# Fitting a helical minibinder to a rhodanese domain

A surface made largely of loops is an awkward chemical problem for a binder, because proline rings, exposed backbone and charged side chains lie close together, and each calls for a different partner. The target here, a rhodanese domain-containing protein from Actinomycetota, presented such a surface to a 72-residue minibinder. All structures and binding effects described here came from computer prediction, and none from experiment.

Target sequence: MAVGTNRRTLEELLDAARARIKQLEPAQAFAEAERGAVLIDIRSDFDRERDGIIPGSLHIPRTVLEWRLDPESSWRNPHVGGLDEQILLLCDHGFSSSFAAANLIDLGFARAGDIVGGFAAWQAAGLPTSPSPRYRRQPGEPAGMRPADP

Starting binder: DDDEDESEDERAARKEQRKEEYIAAFRILLRQLRRAAAAASSSEDFLEDGAEILEQLAALLKSFIKFFLSDQ

A model of the two together, with the target as the first chain:
Amino acid sequence: MAVGTNRRTLEELLDAARARIKQLEPAQAFAEAERGAVLIDIRSDFDRERDGIIPGSLHIPRTVLEWRLDPESSWRNPHVGGLDEQILLLCDHGFSSSFAAANLIDLGFARAGDIVGGFAAWQAAGLPTSPSPRYRRQPGEPAGMRPADP
Amino acid sequence: DDDEDESEDERAARKEQRKEEYIAAFRILLRQLRRAAAAASSSEDFLEDGAEILEQLAALLKSFIKFFLSDQ
């Protein structure tokens, strides 16, 4: 350990985030989704168009995730239920989703977690995927507006 | 053992598992349709939100047909 540095490495930050959440392998996440867990895809539209989607997952890009989930936000996605929902995030490779899930724990989603290895691992496991649907305005999203900066 | 040499029993089990996975994916999509209906403030909002789910259902059905009814 280097003396005189107070920074934390990416690995340390990631480990800290992962200690606060539940991480599920793709097949486990799929089983939980069948039981009612909400899969949230935080990838960009570009990644979804390129690689496809997990059927039935909700799309909430990482950049607006907290605004779309906080129950007191005027930008809240109405298709996500209350704080007792099991929310399982996926990104492309399972890294940014771990940070995002830790943020959701702080927002009060006590059952927040992510999918180990993200969409890539889901595909590698041979689980069902679909082409990205055509763009549509998301539920609860005002036309032409963006969430307020905090 | 050679992982590339799949027995007839193993192939049948894998195909049955994939069928069950597709059925589970259909159930998840139908649950999302119910969530959209419960959250909709109008029938117009529901129809717009439901259109994405219906598109996904159609795509999943095509994939299911391709997987189970195409020549191997």

Each round mutated the running best, initially the starting binder, and mutations were carried forward only when predicted binding improved.

## Round 1: E21->P + A24->S

In the binder's first helix, E21 lay against target F30 and P128, and A24 against target F30 and E34. Compared with the running best, the variant was predicted to bind worse.

Both positions kept their neighbours, and S24 added a hydrogen bond to target E34. Proline and serine suit helices poorly, which may have outweighed that bond.

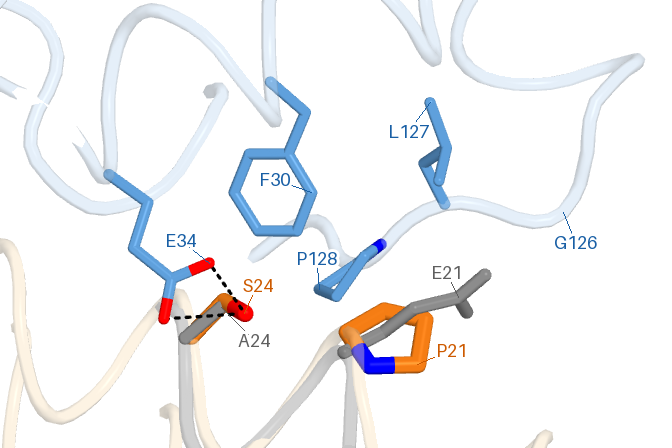
E21->P + A24->S near target F30, E34 and P128, with old side chains gray, new ones orange and target residues blue. These views use one predicted model apiece and draw its polar contacts as dashes; the text counts only contacts that most of the models share.

## Round 2: A24->E

The methyl group of binder A24 rested on target F30 and E34. The model suggested that glutamate here left affinity far lower.

No reliable bound arrangement emerged. A longer, acidic side chain probably crowded target F30 and repelled E34.

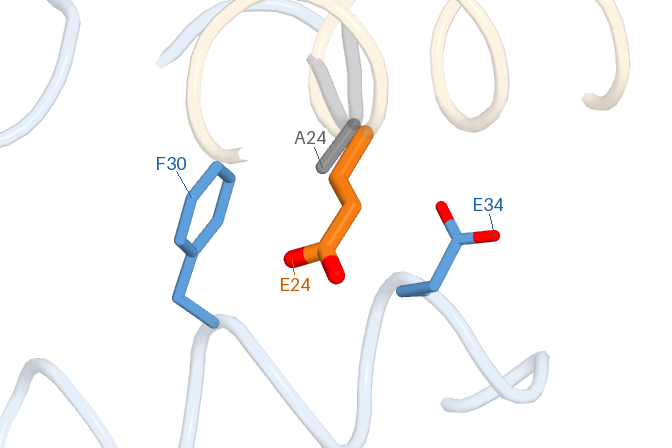
A24->E beside target F30 and E34.

## Round 3: R27->Q + L60->K

Binder R27 formed a salt bridge with target E34, while L60, in the second helix, grazed target P55 and S130. Introducing both mutations brought a steep decline in predicted binding.

The binder could not be placed with confidence. Losing the charge pair or putting a charge at a hydrophobic position could each have been responsible.

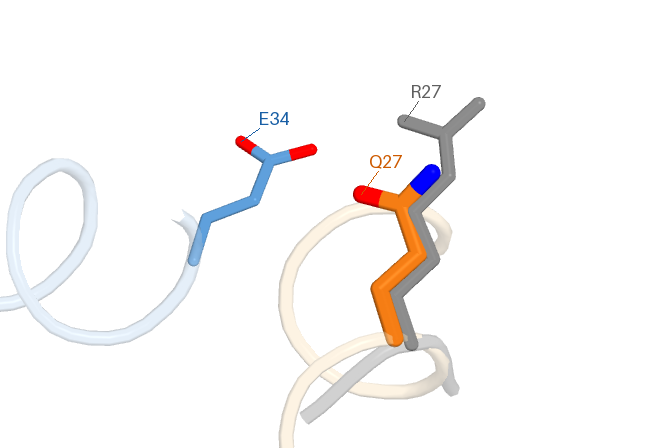
R27->Q near target E34, with the variant laid onto the earlier design's pose.

## Round 4: R31->N

Binder R31 hydrogen-bonded to the backbone of target A33 and E34 and leaned on target G36. The variant was predicted to associate about as readily as the running best, and was not kept.

N31 scarcely reached target A33 and E34, while binder R35 gained a hydrogen bond to the backbone of target H79. Either the original bonds contributed little or the new one compensated.

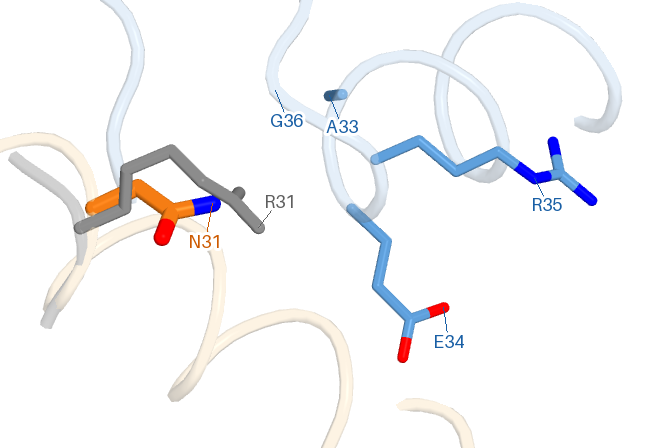
R31->N beside target A33, E34, R35 and G36.

## Round 5: R31->V + L60->F

These mutations replaced binder R31, with its bonds to the backbone of target A33 and E34, and L60, at the fringe of target P55 and S130. With both in place, modelled engagement was worse than for the running best.

V31 made no lasting target contact, while F60 settled against target P55. Since R31 had proved replaceable, the cost may have come from valine's low helix propensity or phenylalanine's bulk.

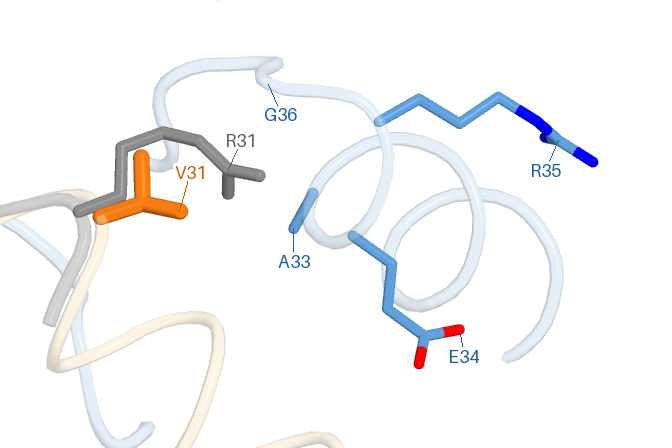
R31->V beside target A33, E34, R35 and G36.

## Round 6: A36->G + L60->D

Binder A36 only brushed target H79, as L60 did target P55 and S130. For this pair, the prediction was greatly weakened binding.

No dependable complex was obtained. Glycine can loosen a helix, and aspartate is costly to shield from water near a proline ring, so either could have contributed.

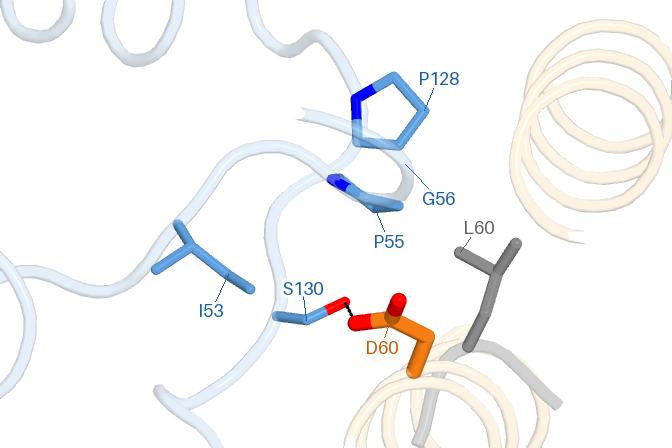
L60->D near target I53, P55, G56, P128 and S130.

## Round 7: D45->Q

Binder D45, in the second helix, had no stable contact with the target. Set against the running best, the variant was predicted to bind better, and D45->Q was carried forward.

Q45 made no stable contact either, so the contacts did not explain the gain. Removing a charge from an acidic stretch may have steadied the binder's helix.

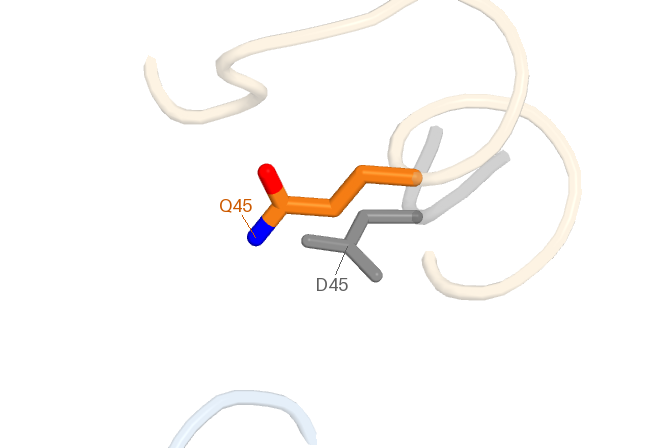
D45->Q, with no target residue close enough to be drawn.

## Round 8: A36->K + L60->K

In the running best, binder A36 rested on target H79, and L60 lightly touched target P55 and S130. The model suggested that the lysines left affinity much lower.

K36 hydrogen-bonded to target H79, and K60 to target S130 and the backbone of T129, while binder E52 lost a salt bridge with target R48. The new bonds may not have repaid the cost of stripping water from charged groups. Every variant with a charge at binder position 60 had fared badly, though always alongside another mutation.

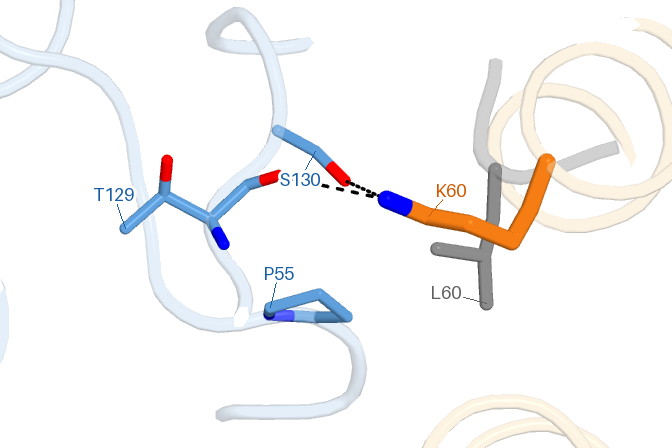
L60->K near target P55, T129 and S130.

## Round 9: Q32->E + Q56->R

Binder Q32 lay against target G56, while binder Q56 touched target I53 and hydrogen-bonded to the backbone of that same glycine. Introducing these charges produced a large drop in predicted binding.

The bound arrangement was too uncertain to interpret. This uncharged stretch of target loop plausibly offered little to offset burying either charge.

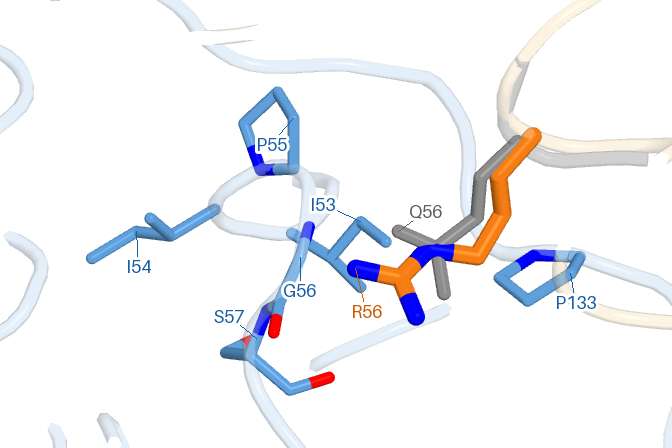
Q56->R near target I53, P55, G56 and P133, with the variant laid onto the earlier design's pose.

## Round 10: L29->F

Binder L29 sat against target P55 and G56. The phenylalanine variant was expected to associate far less readily than the running best.

F29 touched the same residues, but contacts along the second helix shifted: binder A51 left target R136, and binder E55 lost its bond to the backbone of target R134. Although other contacts formed, the rigid ring may have wedged the binder into a poorer fit.

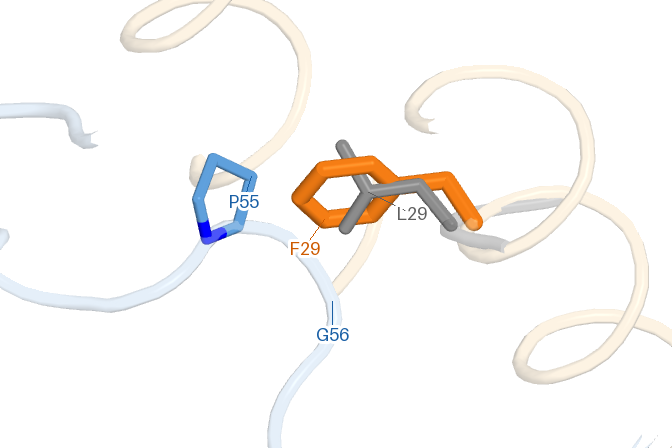
L29->F beside target P55 and G56.

## Round 11: Q56->V + S63->Q

Binder Q56 touched target I53 and bonded to the backbone of target G56, whereas binder S63 had no consistent target partner. With the mutations in place, the target was engaged better in the model, and both were carried forward.

V56 gave up the hydrogen bond and nestled among target I53, P55 and P133, while Q63 bonded to the backbone of target T129. A compact hydrocarbon probably suited that nonpolar cluster, and glutamine offered more reach than serine, but neither mutation was tested alone.

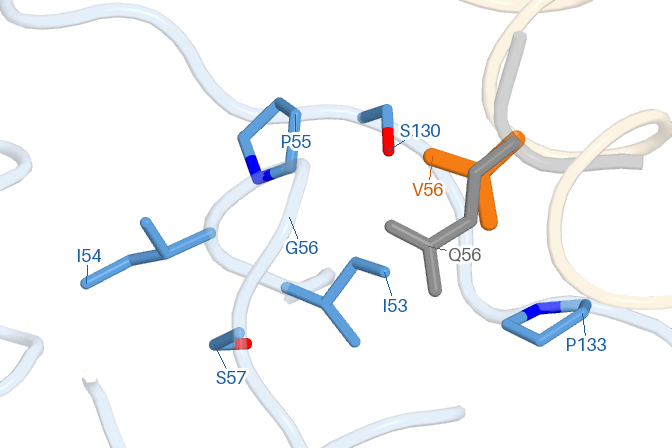
Q56->V among target I53, P55, G56 and P133.

## Round 12: E21->Y + Q63->L

Binder E21 lay over target F30 and P128, and Q63 bonded to the backbone of target T129. Predicted binding for the pair was essentially unchanged, so the running best stood.

Y21 added contact with target L127 and L63 rested on target S130, but binder R18 lost its hold on target G126. Gains and losses may have cancelled, or both positions may simply have been tolerant.

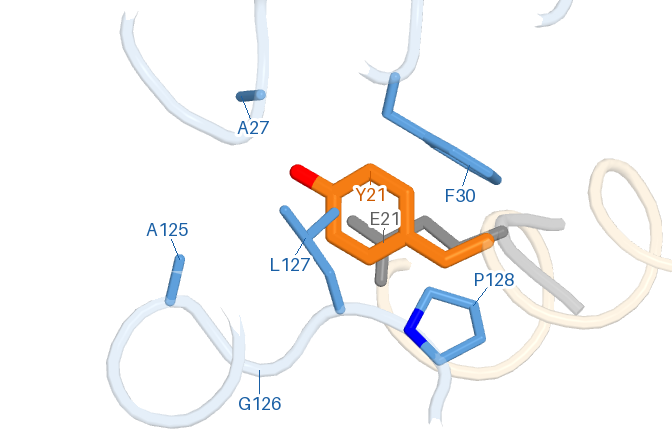
E21->Y near target F30, G126, L127 and P128.

## Round 13: L29->E + A36->L

Binder L29 covered target P55 and G56, and A36 just reached target H79. Against the running best, the variant's computed binding was far worse.

E29 kept those neighbours and hydrogen-bonded to the backbone of target G56, while L36 leaned on target H79. Burying a carboxylate against proline was the likelier penalty, although a cost from L36 could not be excluded.

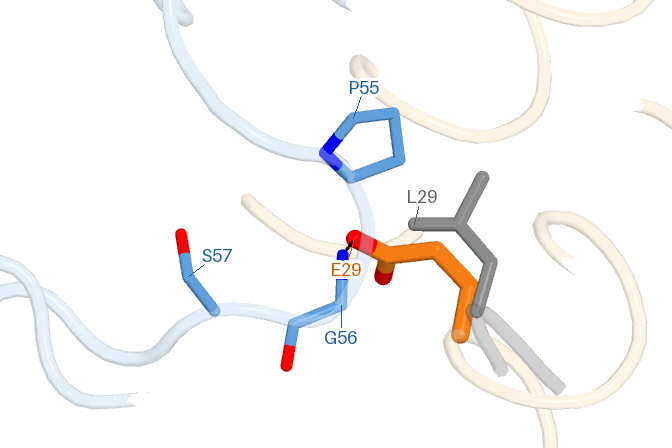
L29->E beside target P55, G56 and S57.

## Round 14: A25->R + A59->T

Binder A25 sat against target P128, and A59 skimmed target S130 and P131. The model put the variant's affinity far below that of the running best.

No trustworthy placement was found. The alanines probably marked places of close approach, with too little room for arginine, branched threonine or both.

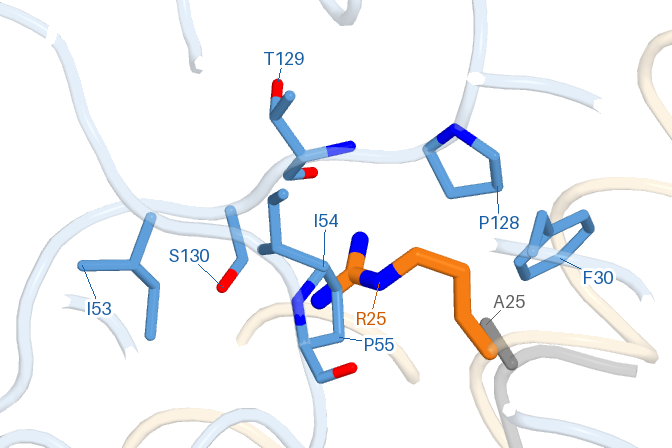
A25->R near target F30, P55 and P128, with the variant laid onto the earlier design's pose.

## Round 15: A36->N

Binder A36 made only glancing contact with target H79. Introducing asparagine gave no appreciable shift in predicted binding, and alanine was retained.

N36 lay against target H79 and hydrogen-bonded to it, perhaps merely replacing a bond to water. This tolerance hinted that the partner mutations drove the losses in rounds 6, 8 and 13, without establishing it.

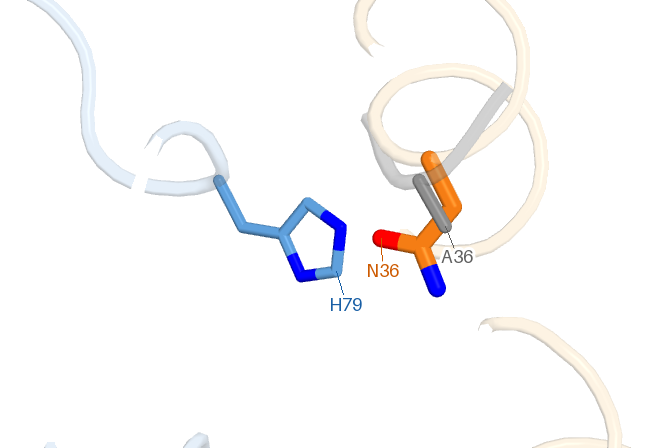
A36->N beside target H79.

## Round 16: R18->K + F68->L

Binder R18 touched target G126 and hydrogen-bonded to its backbone, while binder F68 had no persistent target contact. The variant was predicted to associate more readily than the running best, and both mutations were kept.

K18 preserved the backbone bond, and L68 still had no regular target partner. No contacts were gained and some were lost, so they did not explain the improvement, which could have come from either mutation.

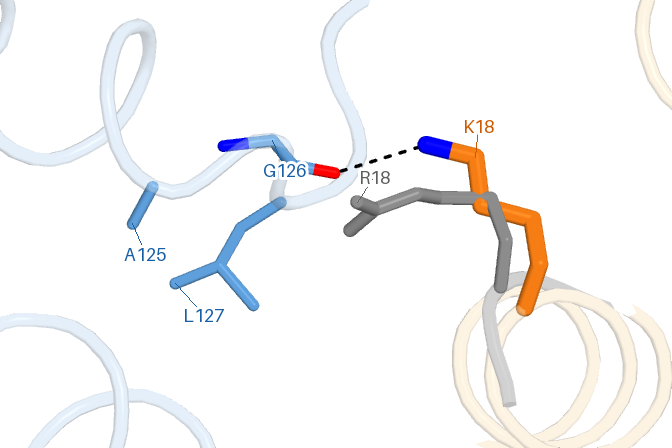
R18->K near target A125, G126 and L127.

## The final design

The overall best carried R18->K + D45->Q + Q56->V + S63->Q + F68->L. It was predicted to bind far better than the starting binder, and its interface was modelled with confidence.

Final binder: DDDEDESEDERAARKEQKKEEYIAAFRILLRQLRRAAAAASSSEQFLEDGAEILEVLAALLKQFIKFLLSDQ

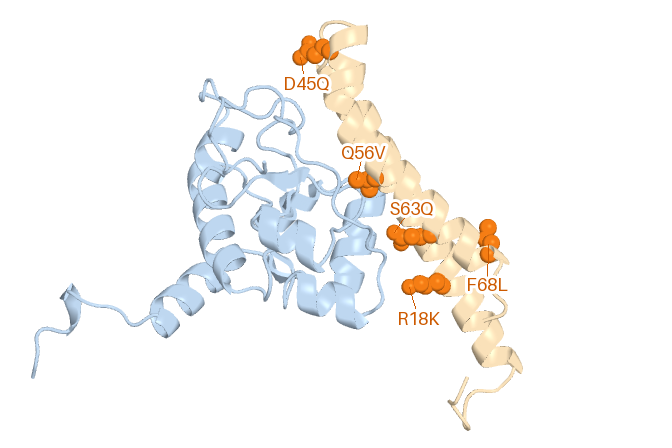
The whole final complex, with the target pale blue, the binder pale orange and side chains that differ from the start as orange spheres.

## What this target wants from a binder

The predictions favored a closely fitted, nonpolar centre. Binder A24, A25 and I28 covered the region around target F30, while binder L29, V56 and L60 met the target loop from I53 to G56. The preferred side chains were small at 24 and probably at 25 and 59, and aliphatic at 29, 56 and 60. Of these positions, only 24 and 29 were mutated alone, and I28 was never varied.

Around that centre, the favored design placed basic R27 and R35 against target E34 and E85, and used the long polar side chains of K18, E55 and Q63 to reach target backbone. Binder positions 21, 31, 36 and 63 tolerated some substitutions without predicted gain. Away from the interface, glutamine was preferred to aspartate at 45.

The predictions argued against glutamate at binder position 24 and phenylalanine at 29. On the less direct evidence of paired mutations, they also disfavored charges at 25, 29, 32, 56 and 60, and proline or glycine within the first helix. An added hydrogen bond was no guarantee of better predicted binding, particularly when it brought a charge into the nonpolar centre.